The target is a DUF1735 domain-containing protein from Bacteroidales.

Target sequence: MKAIAKQITTWLMIIFIFTSCGRDEFKPYDTPFIRIMKKELNSVTVSEAGNLIDEYLICLSSAPLSTPLEVTYSIEVGDGLTAGVDYEFLTPGNKVVFPTGVYDMPIRVRWIANPIDITKNNTMTITLVSTNNPDVVIGMPGPDHFQRQMVITKVKAND

Starting binder: DDSSSVFVRALGSARIELGEDFYVRLRLYQDEEDPFRFFALIRGRGRSFLFEIKSSTTDPEIVFEKVVEILKKNPEKVKLYLEILR

Co-folded model of the target and the binder:
């Protein structure tokens, strides 16, 4: 009942927005989807000299779901980065759970200061793989599924 | 295989002030297969929502300014939309 009432109210507000826009048609995109980002970016760098905890945010765009959403992701790490030496995952496993009413969940990584070898692959890629809800799309709409992956590159420190 | 639209990044991200202590971030995308079709990703207060736009123009700067104008003319509606879906 609450989800239906919120959807009806949302449609009424969107109708009001349309009447103020002239000829262009504005339509809500109602298909639920998830994406991953840091500060609206899907590719970022971290310094070889840095010791910090970063958060990579999984964002859910959806009307309220009736059950918690489980998101499974995969991690691919280049041969230039070593667990416990260059990074440590603080978020355990490869799943994140969105409780009902929650629309952002972090994956937390501790980056550890350690000089990189520029001749190696110094990237980490976090990919959203699946959810327990078949209605939820991975990445933004369209065949390229924008923002289904987060790429982090460890880079040389400035002198 | 879905032959639907392909997104392209149109203008990057901008912060839109909608009132005292209230702003959203707007990112606009243009469909490569139908350049009159756009998507506006609006994020505020820990929520994101997406609008599909069928425009009378293919110029992303014009569409971006129209979306900004709509958001600025309707700040209470934007706030309610963000809060009702919580």
């Amino acid at each position: 009942m609450k989800a239906i009432a919120k959807q009806i109210t949302t449609w009424l507000m969107i109708i009001f927005i349309f009447t103020s826009c002239g000829r262009d048609e504005f339509k809500p995109y109602d298909t639920p989807f998830i994406r991953i980002m840091k500060k609206e970016l899907n590719s970022v760098t971290v310094s070889e000299a840095g010791n910090l905890i970063d958060e990579y945010l999984i964002c859910l765009s959806s009307a309220p779901l009736s059950t918690p959403l489980e998101v499974t992701y995969s991690i691919e790490v280049g041969d230039g980065l070593t667990a416990g030496v260059d990074y440590e995952f603080l978020t355990p496993g490869n799943k994140v759970v969105f409780p009902t009413g929650v629309y952002d969940m972090p994956i937390r990584v501790r980056w550890i200061a350690n000089p990189i070898d520029i001749t190696k692959n110094n990237t980490m890629t976090i990919t959203l793989v699946s959810t327990n809800n078949p209605d939820v799309v991975i990445g933004m709409p369209g065949p390229d599924h924008f923002q289904r992956q987060m790429v982090i590159t460890k880079v040389k420190a400035n002198d | 295989d879905d032959s639907s639209s392909v997104f392209v990044r149109a203008l990057g991200s901008a912060r839109i002030e909608l009132g005292e202590d209230f702003y959203v971030r707007l990112r606009l995308y243009q469909d490569e297969e139908d350049p009159f079709r756009f998507f506006a990703l609006i994020r505020g207060r820990g929520r994101s929502f997406l609008f599909e736009i069928k425009s009378s123009t293919t110029d992303p700067e014009i569409v971006f300014e129209k979306v900004v104008e709509i958001l600025k003319k309707n700040p209470e509606k934007v706030k309610l939309y963000l809060e009702i879906l919580r």

Every structure and every effect on binding described here comes from computation, not experiment.

Q: The binder's Ser48 hydrogen-bonds to target Arg35 and, through its backbone, Ser61. What does changing serine 48 to glutamate do?

A: It is predicted to be tolerated, without gain, and is not kept. Glutamate forms a salt bridge with Arg35 but loses the bond to Ser61, perhaps an even trade.

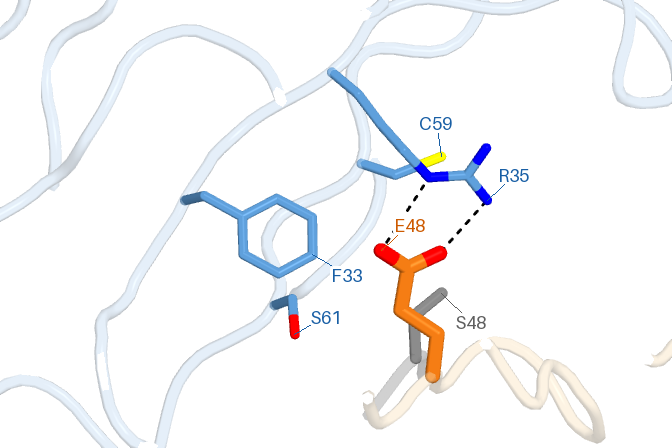
Serine 48 to glutamate, with the old side chain gray, the new one orange, and target Phe33, Arg35, Cys59 and Ser61 blue. In every panel, a dashed line is a polar contact in that particular model; the description keeps to bonds found in a majority of the models.

Q: Ser56, in a binder loop, hydrogen-bonds to target Asp24 through both side chain and backbone. What about serine 56 to tyrosine?

A: This too is predicted to be tolerated, and serine stays. A new contact with target Arg23 may offset the lost side-chain bond.

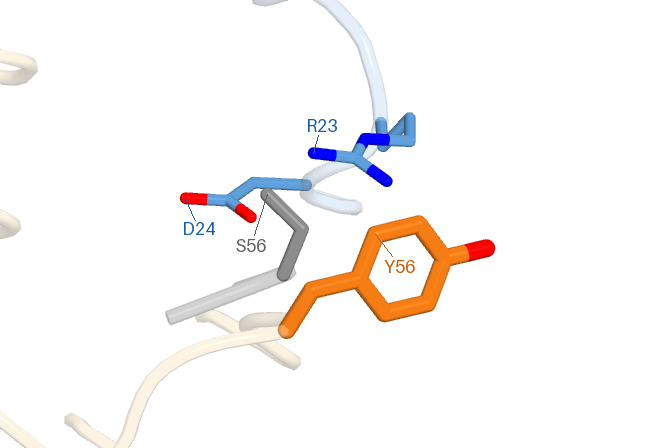
Serine 56 to tyrosine, beside target Arg23 and Asp24.

Q: Ile53, on the binder's fourth strand, rests against target Phe26. How does isoleucine 53 to phenylalanine fare?

A: The change is predicted to be advantageous and gives the best design so far. The binder shifts, its new ring touching target Asp24 and Phe26, and binder Phe51 also reaches Phe26. Fuller aromatic packing probably helps.

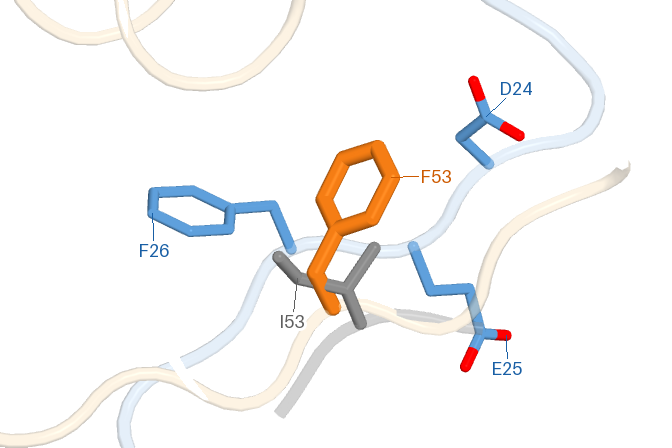
Isoleucine 53 to phenylalanine, with target Asp24, Glu25 and Phe26.

Q: Binder Leu50 pairs its backbone with target Tyr29 and nestles against that residue, Phe33 and Pro141. What follows from leucine 50 to alanine?

A: It is predicted to be severely damaging and is dropped. No reliable bound arrangement emerges, probably because alanine is too small to fill this hydrophobic patch.

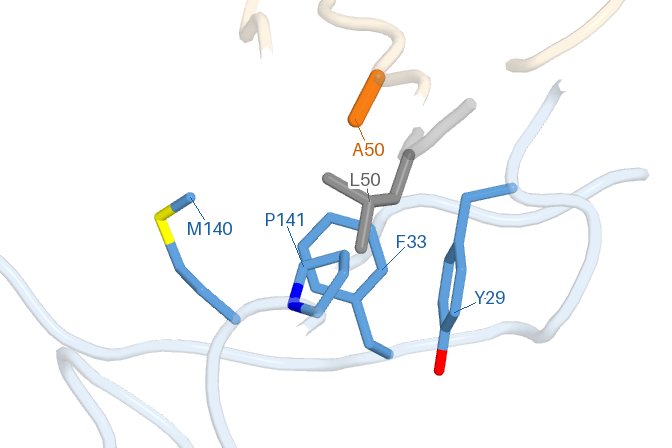
Leucine 50 to alanine, among target Tyr29, Phe33, Met140 and Pro141.

Q: Binder Phe7 currently has no consistent target contact, while Ile70, in the first helix, touches target Phe26. What if phenylalanine 7 to histidine accompanies isoleucine 70 to leucine?

A: The pair is predicted to be highly damaging and is discarded. The binder cannot be placed with confidence, so contacts offer no explanation, and either change could be responsible.

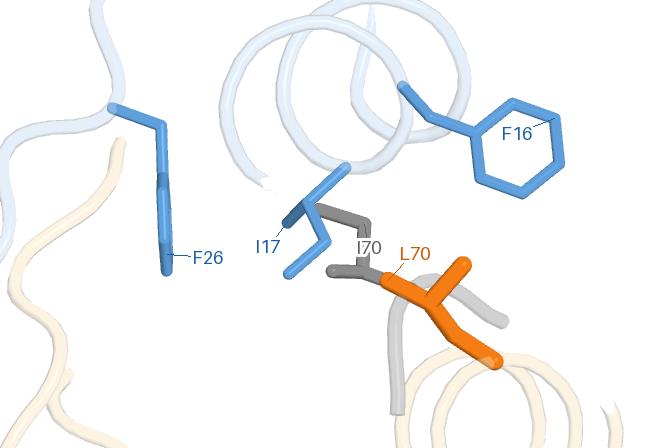
Isoleucine 70 to leucine, near target Phe16, Ile17 and Phe26.

Q: This step combines aspartate 2 to asparagine, phenylalanine 7 to histidine and arginine 47 to lysine. Of these binder loop residues, only Arg47 steadily engages the target, at Tyr103 and the Ser62 backbone. What happens?

A: The set is predicted to be severely damaging and is not kept. Again there is no dependable complex. Histidine 7, shared with the previous step, is a suspect, though not isolated.

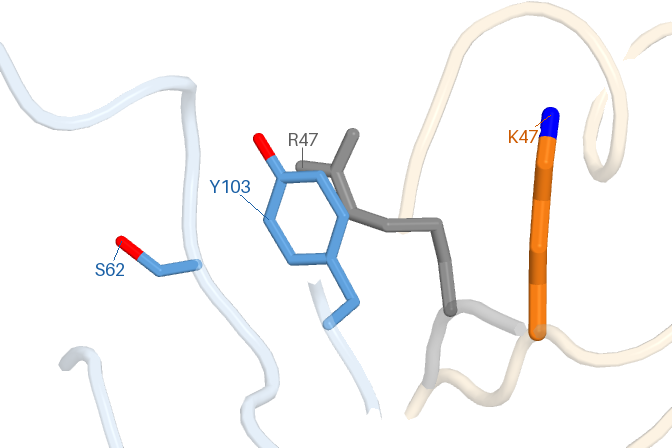
Arginine 47 to lysine, with target Ser62 and Tyr103.

Q: The binder's own Tyr29, on its second strand, lies against target Met140 and Phe146. Does tyrosine 29 to phenylalanine matter?

A: Predicted to be tolerated but no better, it is left out. The ring keeps both contacts, suggesting that the hydroxyl is dispensable.

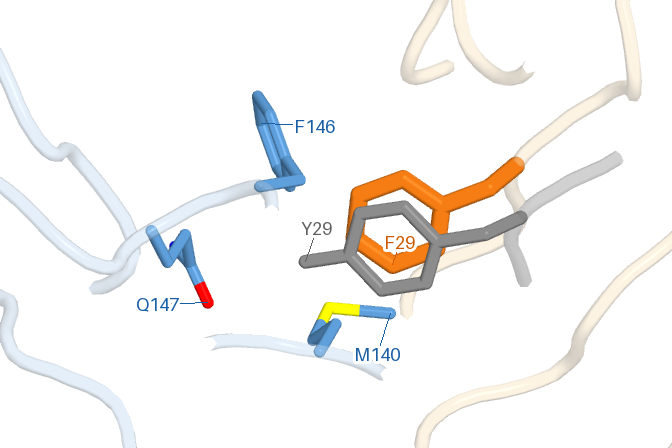
Tyrosine 29 to phenylalanine, facing target Met140, Phe146 and Gln147.

Q: What if tyrosine 29 to phenylalanine, at that same patch, joins aspartate 2 to asparagine and lysine 77 to arginine, at binder positions lacking steady target contacts?

A: Together they are predicted to be advantageous, and all three are carried forward. Their own contacts are unchanged. Elsewhere, binder Arg47 gains a hydrogen bond to target Tyr103, and binder Leu41 leaves target Arg35. Any benefit seems indirect, and no single change earns the credit.

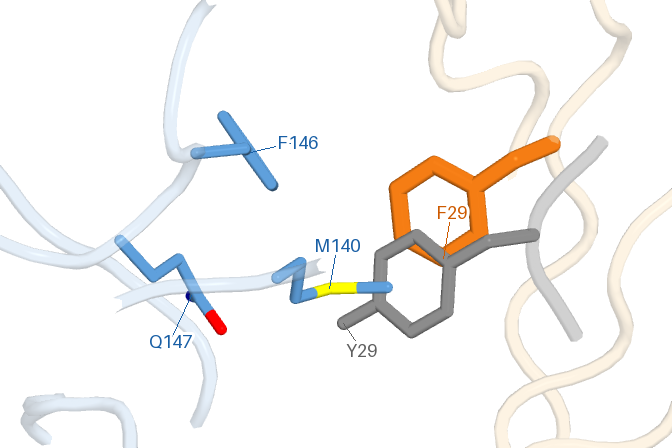
Tyrosine 29 to phenylalanine within the combination, near target Met140, Phe146 and Gln147.

Q: Binder Arg47 now lies against target Tyr103 and hydrogen-bonds to both it and the Ser62 backbone. What does arginine 47 to lysine do alone?

A: It is predicted to be damaging, so arginine stays. Lysine still touches Tyr103 but makes neither hydrogen bond in this setting, which probably accounts for the cost.

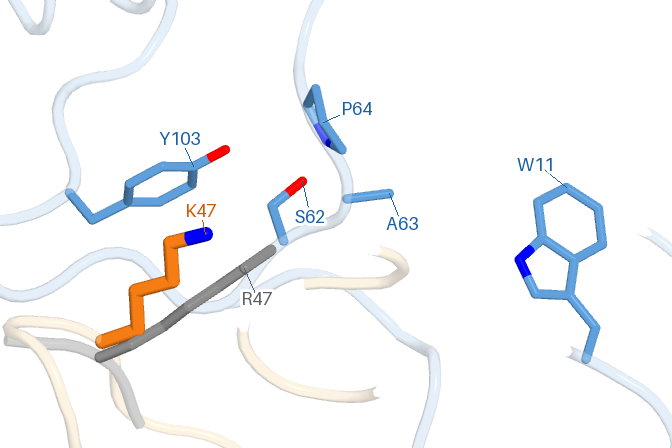
Arginine 47 to lysine, near target Ser62, Ala63 and Tyr103.

Q: Phe49, on the binder's fourth strand, only grazes target Ser61 and Ser62. What comes of phenylalanine 49 to tyrosine?

A: This change is predicted to be advantageous and joins the best design so far. Tyrosine settles against target Ser62 and hydrogen-bonds to Asp30 and the Ala63 backbone. Its hydroxyl, able to donate and accept, appears to suit these polar loops.

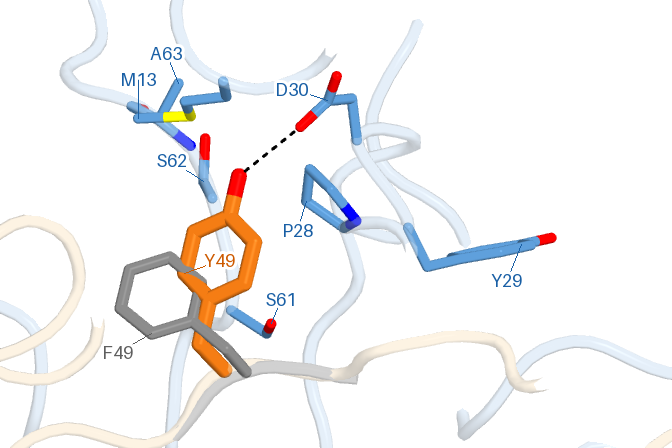
Phenylalanine 49 to tyrosine, among target Asp30, Ser61, Ser62 and Ala63.

Q: Binder Gly46 brushes target Tyr103 and Asp104, while its neighbour Arg47 bonds to target Ser62 and Tyr103. How about glycine 46 to glutamate with arginine 47 to lysine?

A: The pair is predicted to be advantageous, and both are kept. This time lysine holds the Ser62 backbone bond. Glutamate makes little contact, and binder Arg43 loses its contact with target Met37 and its salt bridge to Glu40. Replacing flexible glycine might steady the loop, but the contacts do not explain the gain.

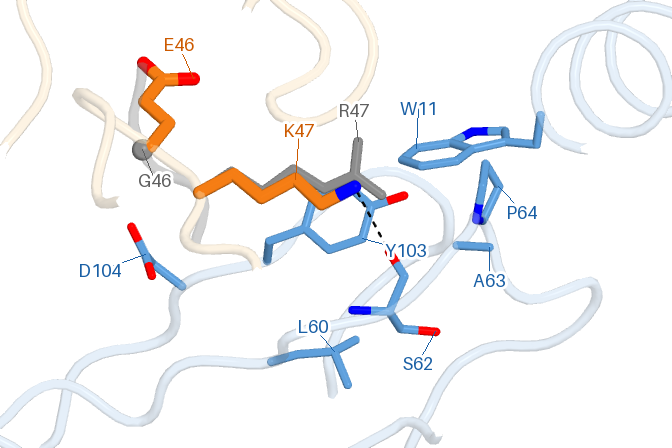
Glycine 46 to glutamate and arginine 47 to lysine, near target Ser62, Tyr103 and Asp104.

Q: Binder Tyr49 engages target Asp30 and Ser62, binder Ser55 skims Asp24, and binder Val67 touches Phe26. What results from tyrosine 49 to methionine, serine 55 to aspartate and valine 67 to alanine?

A: This trio is predicted to be very damaging and is rejected. The binder shifts, methionine moves to target Phe26 and Pro28, and the other two have no steady contact. The lost hydrogen bond, thinner packing and repulsion from Asp24 could each contribute.

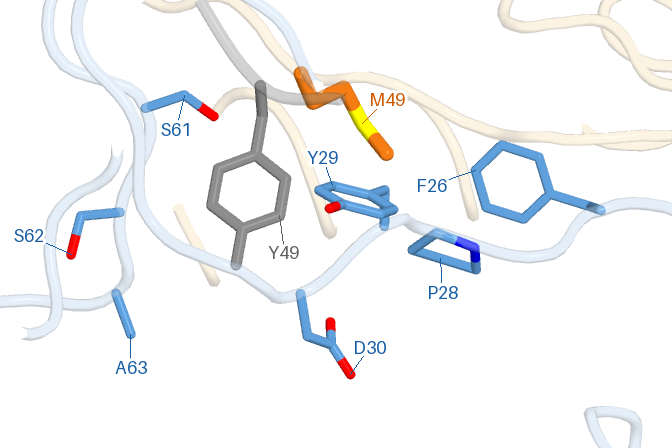
Tyrosine 49 to methionine, with target Phe26, Pro28, Asp30 and Ser62.

Q: Binder Phe39 touches target Tyr29, binder Lys66 forms a salt bridge with target Asp24, and binder Leu85 has no steady partner. What about phenylalanine 39 to tryptophan, lysine 66 to arginine and leucine 85 to arginine?

A: The combination is predicted to be tolerated but is not adopted. Tryptophan also reaches target Pro141, Arg66 preserves the salt bridge, and binder Glu52 gains one with target Lys27. Extra contacts apparently need not bring a net benefit.

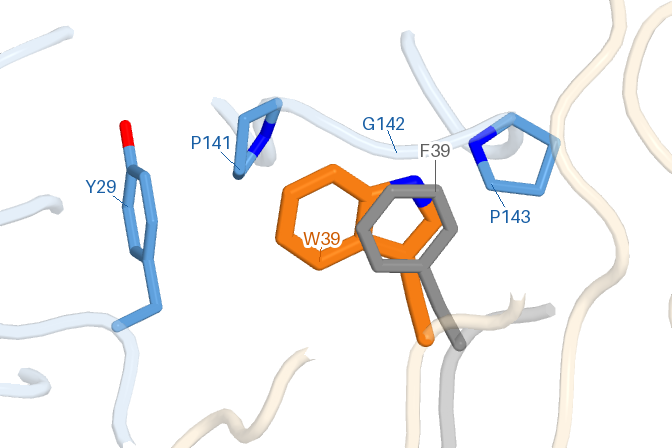
Phenylalanine 39 to tryptophan, beside target Tyr29 and Pro141.

Q: And leucine 85 to arginine alone, where the binder has no lasting target contact?

A: It is predicted to be tolerated, and leucine remains. Arginine finds no partner either, which likely explains the indifference.

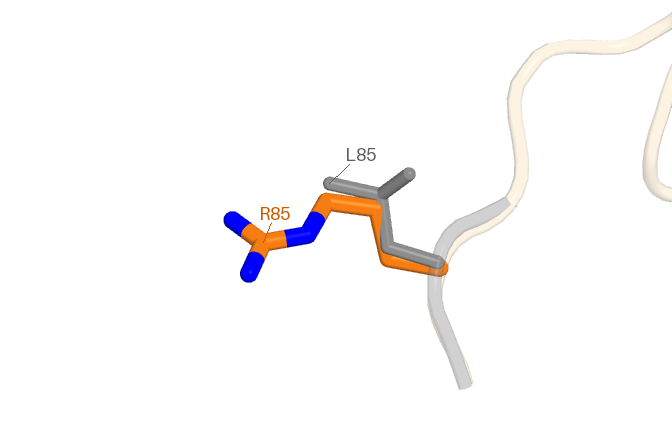
Leucine 85 to arginine, with no target residue close enough to show.

Q: Ser3, near the binder's amino terminus, lightly touches target Pro143. What does serine 3 to aspartate do?

A: Predicted to be tolerated without improvement, it is set aside. Aspartate makes no regular contact, suggesting that this position contributes little.

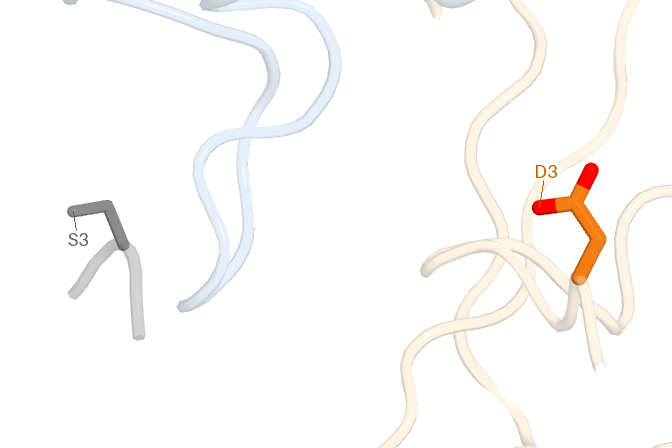
Serine 3 to aspartate, with the old binder overlaid on the new pose and no target residue nearby.

Q: Binder Phe7 now rests on target Pro141, and binder Ser48 hydrogen-bonds to target Arg35. How do phenylalanine 7 to histidine and serine 48 to glutamine fare together?

A: They are predicted to be severely damaging, and neither is kept. Glutamine retains the Arg35 bond and adds contacts with target Cys59, Leu60 and Ser61, but histidine leaves Pro141 and binder Lys47 loses its Ser62 bond. Every step containing the more polar histidine does badly, implicating it, although it is never tried alone.

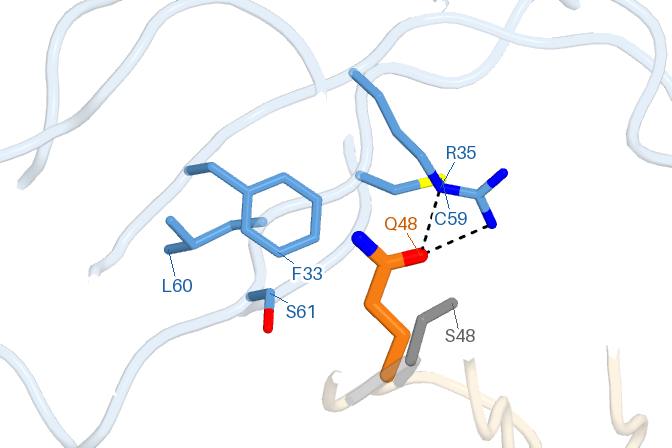
Serine 48 to glutamine, among target Arg35, Cys59, Leu60 and Ser61.

The best design overall is: DNSSSVFVRALGSARIELGEDFYVRLRLFQDEEDPFRFFALIRGREKSYLFEFKSSTTDPEIVFEKVVEILKKNPERVKLYLEILR

It carries aspartate 2 to asparagine, tyrosine 29 to phenylalanine, glycine 46 to glutamate, arginine 47 to lysine, phenylalanine 49 to tyrosine, isoleucine 53 to phenylalanine and lysine 77 to arginine. Its predicted binding is far better than the starting binder's, with a confidently modelled interface.

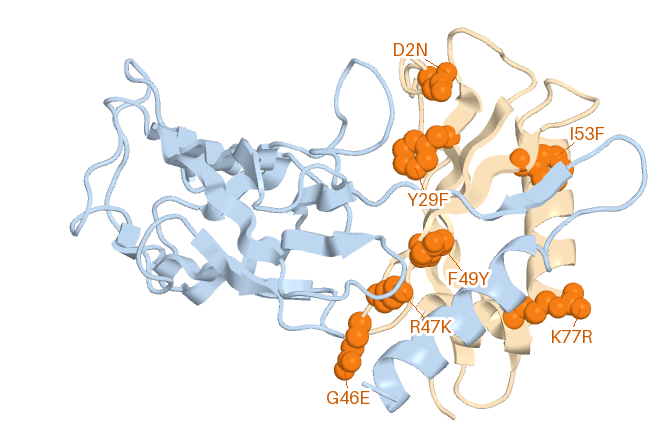
The final complex, with the target pale blue, the binder pale orange and the changed side chains as orange spheres.

The predictions favor a binder whose fourth strand pairs its backbone, at positions 50, 52 and 54, with target Tyr29, Lys27 and Glu25. Along that strand they favor leucine at 50 for the hydrophobic patch, tyrosine at 49 to bond with target Asp30, and phenylalanine at 53 to join binder Phe51, Val67 and Ile70 around target Phe26. Either ring tried at binder position 29 covers target Met140 and Phe146, and a basic residue at 47 seems most useful when it bonds to the target's Ser62 backbone.

They disfavor shrinking binder Leu50 and, on evidence from combined changes only, placing histidine at 7 or giving up Tyr49 and Val67 while adding aspartate at 55. The changes tried at binder positions 3 and 85 make little predicted difference.